The target is a C40 family peptidase from Leptotrichia.

Target sequence: MTSSGAASTAVRDQIISFAQTKLGSPYVWGATGPNTFDCSGFVGYVFKKAANVSLPRVSSSQATFKPRISSMNMTKGDLVFFETTGKGRISHVGIYMGNRQFIHASSGSRRVTVSSLDSNFYNKTFRWAINPFSS

Starting minibinder: SRERAAKAELRRLWRRGERLERRAKAGAAKSRAFQRDAREFERDIRKLMRVVYRLPPGNAKLRLIYSLDLLLTDLREAKAQ

Structure prediction before any mutation:
């Protein structure tokens, strides 16, 4: 049971728990659930189902709908954004789980999986985070 | 190498995508010619994606995969013009 001041923590735990139920679900470009996902479709599905929060459909819009936060200020349930192509646009998104880990629908792994912000690829491509509950 | 060949094909696809984007912005997105070219483009993207998935793990493979995903997204946007 949580007070209104701790509701964000409880909701964030619900988001992470629900996201984890989708581990192993196949990556399919353009998919938004319930059983297959692309990166932004996964995040949108999880937030809608676990928290009744509607997010923009594409990762580049998800990356700008709230103020940016640095990686030093992330808490579980924040969104993490990457530029993965070298073209200068946000192209990938995941949900921060704490401990420098994030859950995402990964085209590279072909499934919903957990990856590390300290891995070579994701460390180099990380750009910023968003608190999706900020005002 | 298969990696080098995939990178070269991605560059060609990227240029085709830019031309399709310009045609869509110029008002051609509903034309039969554009719709046909867009279907062929998507087919070619998916064909390269299958080749890229067979590459050894590494950053180059991931960049190629994510780049092909972005091309699909850009094509969807162009078709919706």
């Amino acid at each position: 049971m949580t007070s209104s001041g701790a509701a964000s923590t409880a909701v964030r735990d619900q988001i992470i728990s629900f996201a984890q139920t989708k581990l192993g679900s196949p990556y399919v470009w353009g998919a938004t659930g319930p059983n297959t996902f692309d990166c932004s479709g996964f995040v949108g599905y999880v937030f809608k189902k676990a928290a009744n929060v509607s997010l923009p459909r594409v990762s580049s819009s998800q990356a700008t709908f709230k103020p940016r936060i640095s990686s030093m200020n992330m808490t579980k349930g924040d969104l993490v954004f990457f530029e993965t192509t070298g073209k200068g646009r946000i192209s990938h998104v995941g949900i921060y789980m704490g401990n420098r880990q994030f859950i995402h629908a990964s085209s590279g792994s072909r499934r919903v999986t957990v990856s590390s912000l300290d891995s070579n690829f994701y460390n180099k491509t990380f750009r910023w985070a968003i608190n999706p509950f900020s005002s | 190498s298969r990696e080098r060949a995939a990178k070269a094909e991605l560059r060609r696809l990227w240029r085709r995508g830019e031309r399709l984007e310009r045609r869509a912005k110029a008002g051609a997105a509903k034309s039969r010619a554009f719709q046909r070219d867009a279907r062929e483009f998507e087919r070619d993207i998916r064909k390269l994606m299958r080749v890229v998935y067979r590459l050894p793990p590494g950053n180059a493979k991931l960049r190629l995969i994510y780049s092909l995903d972005l091309l699909l997204t850009d094509l969807r946007e162009a078709k919706a013009q």

None of these binders was made or tested, so every structure and binding effect described here is a computed prediction.

The first variant carried Y66L, and its predicted binding was far weaker than that of the baseline, meaning the best design so far. Y66, on the binder's third helix, had rested against the target's T84, H92 and F121 and hydrogen-bonded to Y122. The leucine variant could not be placed reliably on the target, which suggested that a shorter, non-aromatic side chain filled this site poorly.

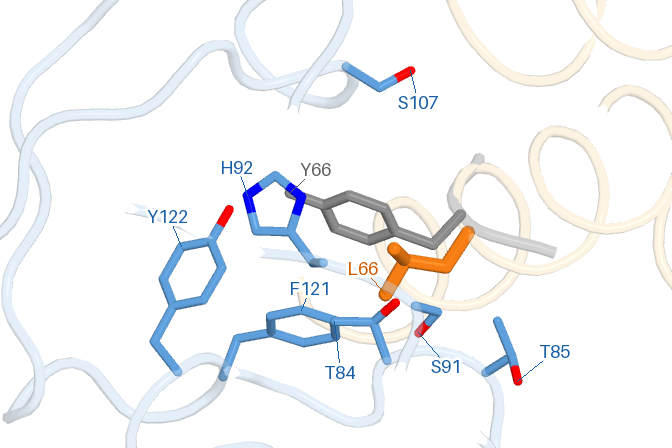
Y66L laid onto the baseline pose near the target's T84, H92, F121 and Y122, with the old side chain gray, the new one orange and target residues blue. Dashes in these pictures mark polar contacts in a single prediction; the discussion ignores those that don't recur across predictions.

Next came L62K with S67D, and modelled affinity fell sharply. On the third helix, L62 had leaned on the target's F121 and S67 on T85, whereas the variant's position was too uncertain to assign contacts. Putting charges against these uncharged partners was probably costly, though either substitution could have been responsible.

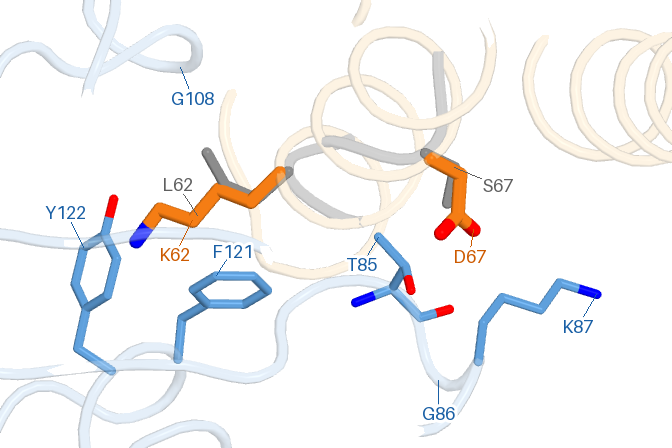
L62K and S67D laid onto the baseline pose, near the target's T85, K87 and F121.

The binder bearing K47R was predicted to engage the target about as tightly as the baseline. Neither lysine nor arginine at this second-helix position made lasting contact with the target. The binder's I65 lost its touch on the target's G108, with no evident penalty, and the starting design stayed in place.

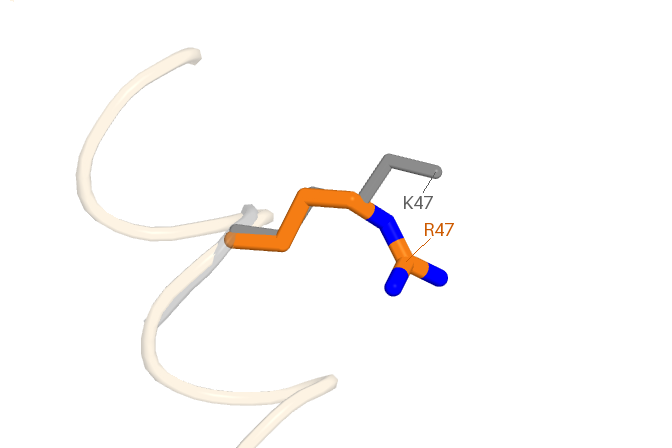
K47R, with no target residue near enough to be drawn.

The D69H variant gained predicted affinity and became the new baseline. D69, in the third helix, had lain against the target's Y27 and W29, with hydrogen bonds to Y27 and S107 and a backbone one to W29. Histidine gave up those bonds and nestled against all three residues, while the binder's Y53 traded its bond to the S107 side chain for close contact. A ring seemed to suit these aromatic neighbours better than a carboxylate, which is costly to strip of water.

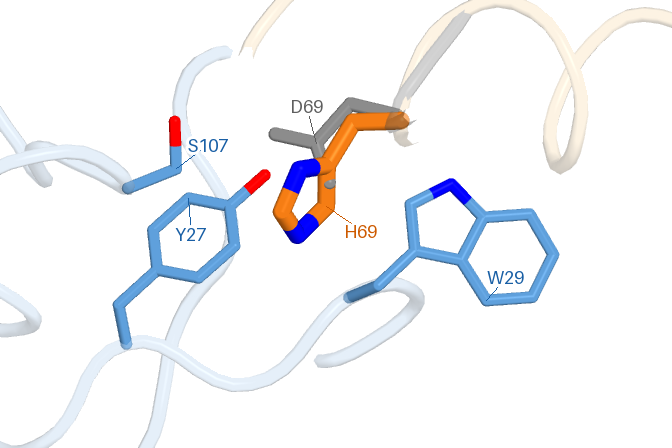
D69H beside the target's Y27, W29 and S107.

Combining N59H and R76E, both on the third helix, greatly lowered computed binding. H59 still touched the target's N120 and F121 but lacked the asparagine's hydrogen bond to N120. E76 stayed against W29 and removed a like-charge pairing with the target's R57, and H69 gained a backbone bond to W29. Those changes looked helpful, making the lost N120 bond a plausible cause, but the two substitutions were not separated.

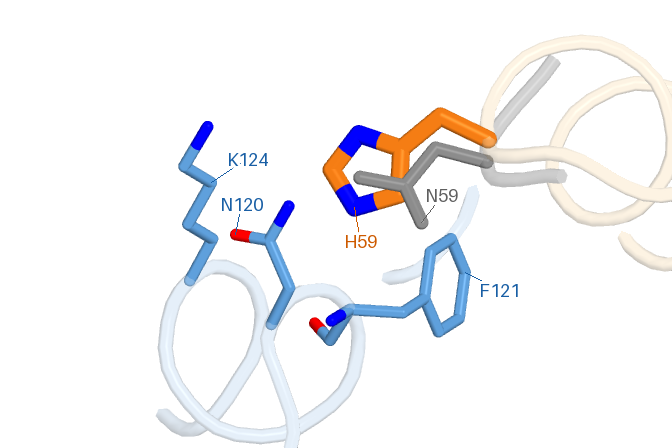
N59H next to the target's N120, F121 and K124.

For L72Q, predicted binding was much weaker than the baseline's. Glutamine still met the target's W29, as this third-helix leucine had, but a polar amide is probably a poorer cover for an indole ring. The binder's Y53 and H69 also lost their close fit against the target's S107.

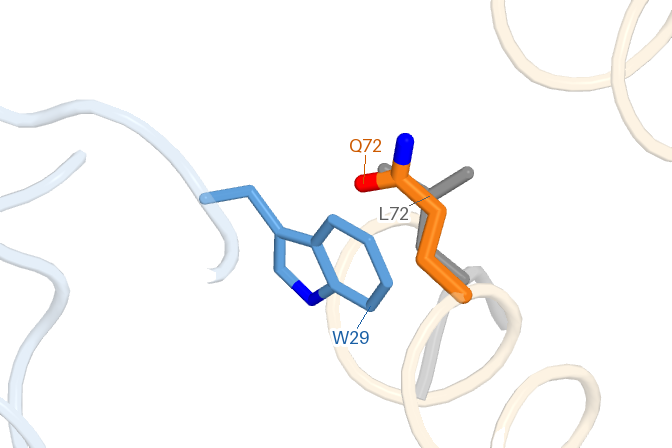
L72Q against the target's W29.

With N59D and R63V together, modelled affinity roughly matched the baseline, and neither was adopted. Aspartate, close to asparagine in shape, kept the hydrogen bond to the target's N120 and the contact with F121. A turn further along the helix, valine touched T85 as arginine had, suggesting that this contact needed neither length nor charge.

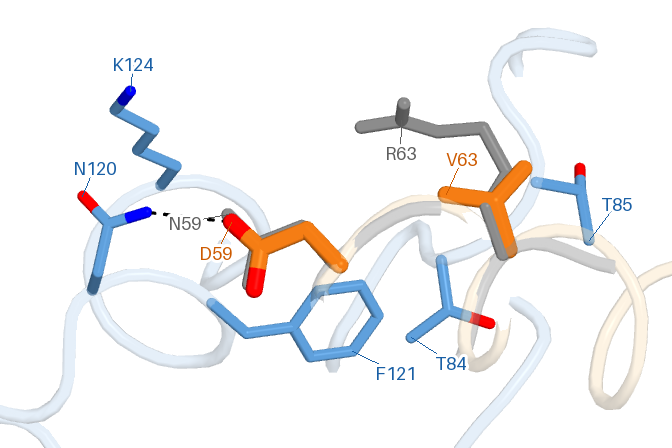
N59D and R63V near the target's T85, N120 and F121.

A binder with L70E and L72F was expected to hold the target far less tightly. L70 had lain against the target's T85 and R89; glutamate formed a salt bridge with R89 but left T85. F72 remained on W29, while the binder's Y53 lost its snug fit with S107. The salt bridge may have been a poor exchange for nonpolar contact, or phenylalanine may have been too bulky.

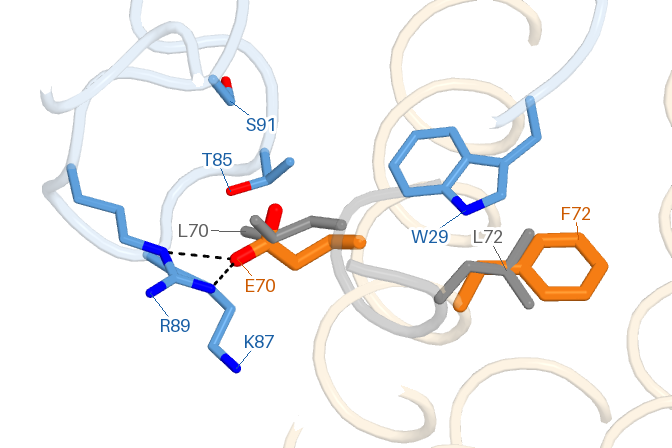
L70E and L72F with the target's W29, T85 and R89.

The variant with R46K and R63P lost a great deal of predicted affinity. R46, on the second helix, had only grazed the target's W29, and lysine made no lasting contact. P63 touched F121 instead of T85, and the binder's N59 lost hold of both N120 and F121. Proline cannot donate a helical backbone hydrogen bond, so distortion of the third helix was a likely explanation, although it was not tried alone.

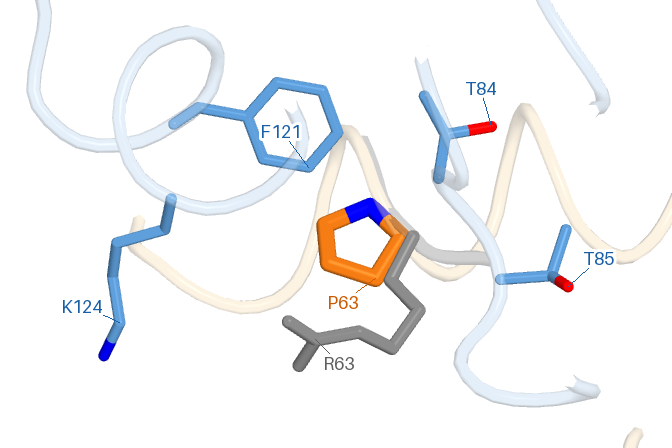
R63P near the target's T84, T85 and F121.

Pairing W14Y with Y66F kept computed binding about steady, leaving the baseline unchanged. On the first helix, tyrosine took over tryptophan's contact with the target's K87. F66 still sat against T84, H92 and F121, without the hydrogen bonds that Y66 made to H92 and Y122 in this baseline. Taken with the leucine result, this suggested that the ring mattered more than the hydroxyl.

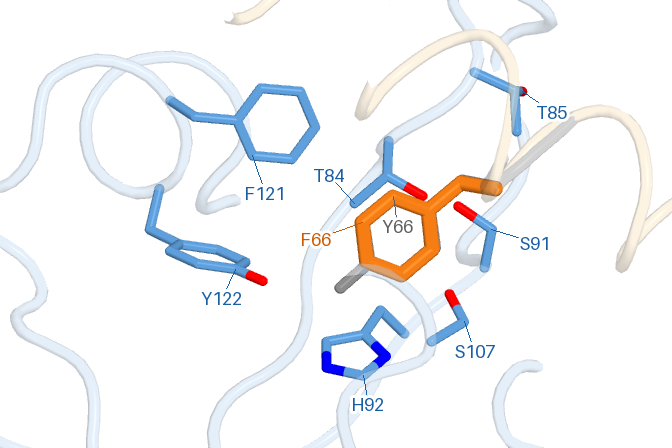
Y66F among the target's T84, H92, F121 and Y122.

When Y53K was joined by T73E, predicted binding was far below the baseline's. Y53 had reached from the second helix to the target's S107 and R110 and hydrogen-bonded to the S107 backbone; lysine merely brushed R110, a like charge. On the third helix, E73 touched V58 in place of threonine's hydrogen bond to W29. The binder's H69 gained a backbone bond to W29 but slipped off S107. Both substitutions removed contacts, so either could have explained the drop.

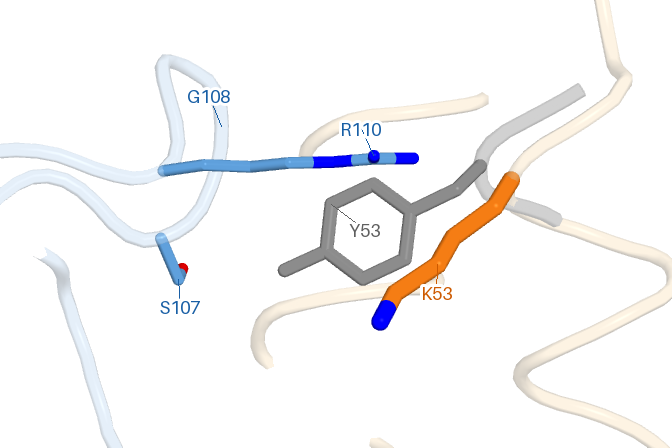
Y53K near the target's S107, G108 and R110.

R63V with H69Y increased modelled affinity, and both were carried into the new baseline. V63 kept the contact with the target's T85, and Y69 lay against Y27, W29 and S107, just as histidine had. With the partners unchanged, the contacts alone did not explain the gain. A larger ring may have covered the aromatic patch more fully, and R63V had earlier been part of a neutral pair, but this variant could not divide the credit.

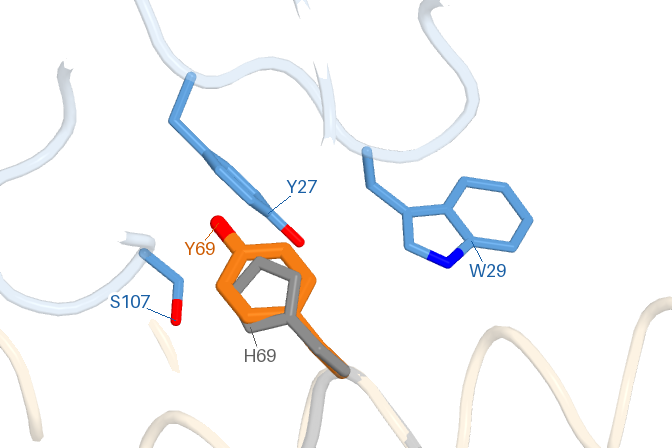
H69Y beside the target's Y27, W29 and S107.

The binder bearing N59D alone was predicted to bind about as tightly as this baseline, and was not kept. Aspartate again preserved the hydrogen bond to the target's N120 and the contact with F121, so the added charge appeared to matter little.

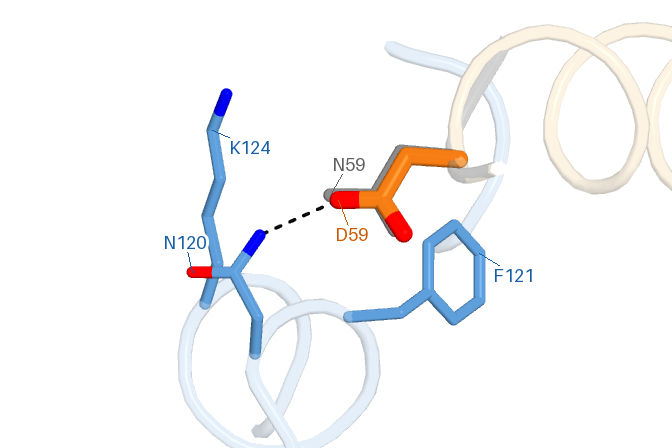
N59D next to the target's N120, F121 and K124.

The Y69D variant, restoring the starting residue, lost much of its expected affinity. Aspartate recovered its hydrogen bonds to the target's Y27 and S107 and the backbone bond to W29, and the binder's Y53 regained its bond to the S107 side chain. This single substitution was good evidence that an aromatic ring here was worth more than the polar network.

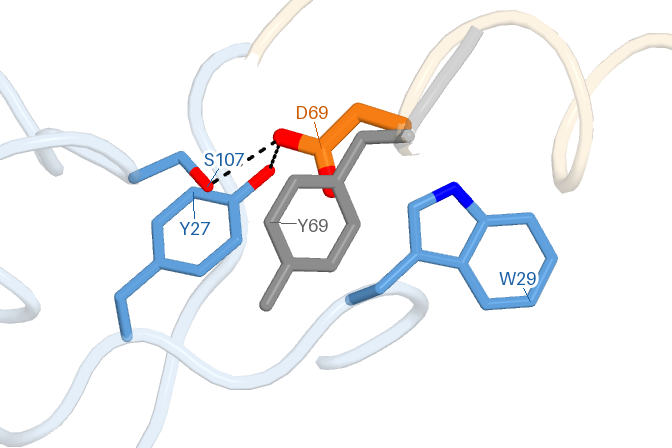
Y69D beside the target's Y27, W29 and S107.

Applying N59D and Y69D together also lowered predicted binding steeply. D59 kept its usual partners, and D69 bonded to the target's Y27 and S107. The binder's L62 and I65 picked up contact with G108, while Y66 lost its bond to H92. Given the results for each substitution alone, the missing ring at 69 was the likely cause.

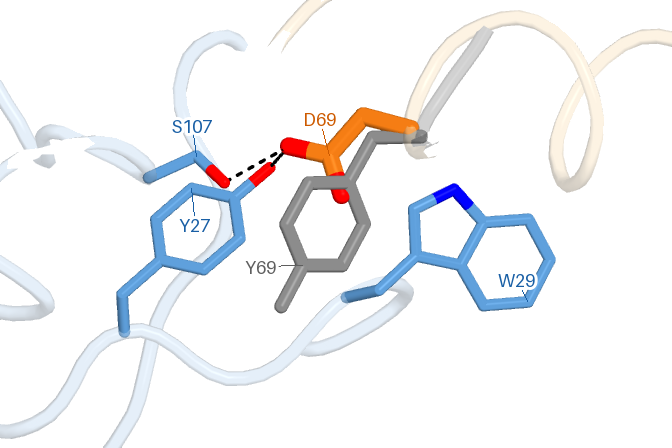
Y69D, from the variant also carrying N59D, with the target's Y27, W29 and S107.

For F41H with K47R, computed binding was on par with the baseline, which was retained. Neither second-helix position held on to the target before or after, consistent with the lack of effect.

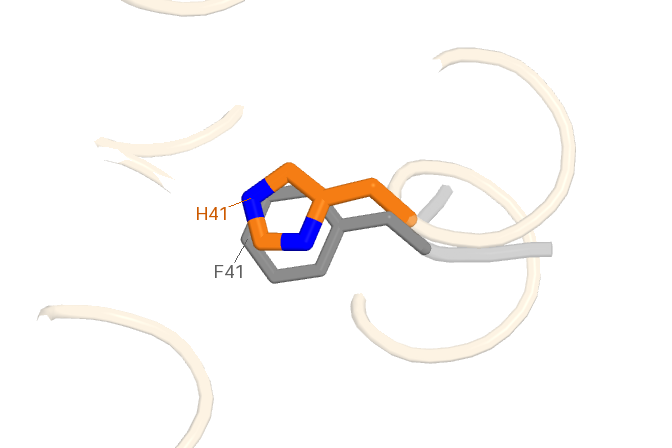
F41H, with no target residue within drawing range.

With R4A and Y69D, modelled affinity decreased greatly. Position 4, on the first helix, made no lasting target contact as either residue. D69 rebuilt its hydrogen bonds, the binder's Y53 bonded to the S107 side chain, and I65 touched G108. As before, these gains apparently could not make up for taking tyrosine away from the target's Y27 and W29.

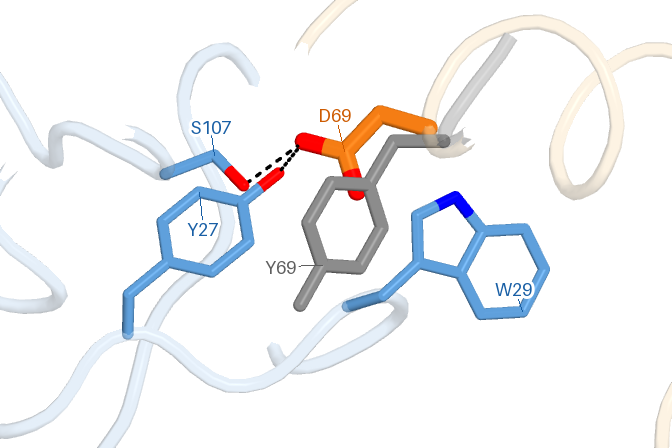
Y69D, from the variant also carrying R4A, with the target's Y27, W29 and S107.

The best design overall differed from the start by R63V and D69Y. It had a confidently modelled interface and was predicted to bind far more strongly than the starting design.

Final minibinder: SRERAAKAELRRLWRRGERLERRAKAGAAKSRAFQRDAREFERDIRKLMRVVYRLPPGNAKLVLIYSLYLLLTDLREAKAQ

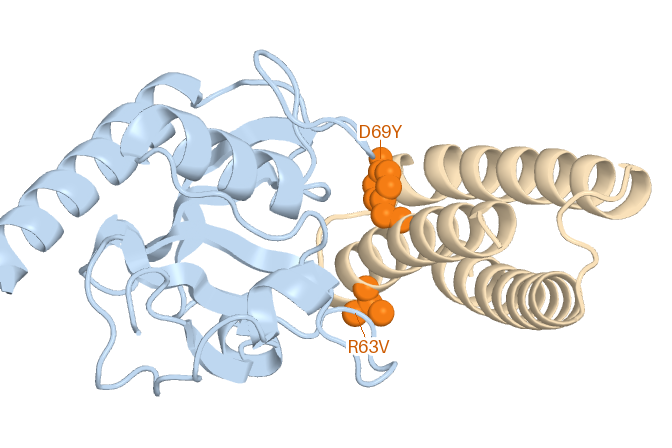
The final complex, with the target pale blue, the binder pale orange and the side chains changed by R63V and D69Y as orange spheres.

Against this target, the predictions favored a third helix presenting two aromatic rings. At binder position 69, facing the target's Y27, W29 and S107, tyrosine featured in the best design, and both it and histidine beat aspartate. At 66, facing T84, H92 and F121, tyrosine or phenylalanine served, while leucine did not. Leucine was preferred to glutamine at 72, over W29. Position 59 accepted asparagine or aspartate, each bonding to N120, and 63 accepted valine or arginine against T85.

On the weaker evidence of paired substitutions, the predictions also favored keeping the binder's Y53, L62, S67, L70 and T73 rather than introducing charges there, and avoiding proline within the third helix. An aromatic residue at 14 maintained contact with the target's K87, and the binder's D74 formed a salt bridge with R89, though it was never varied. Substitutions away from the interface offered no evident benefit, and extra hydrogen bonds or salt bridges were not favored when they came at the expense of aromatic or nonpolar contact.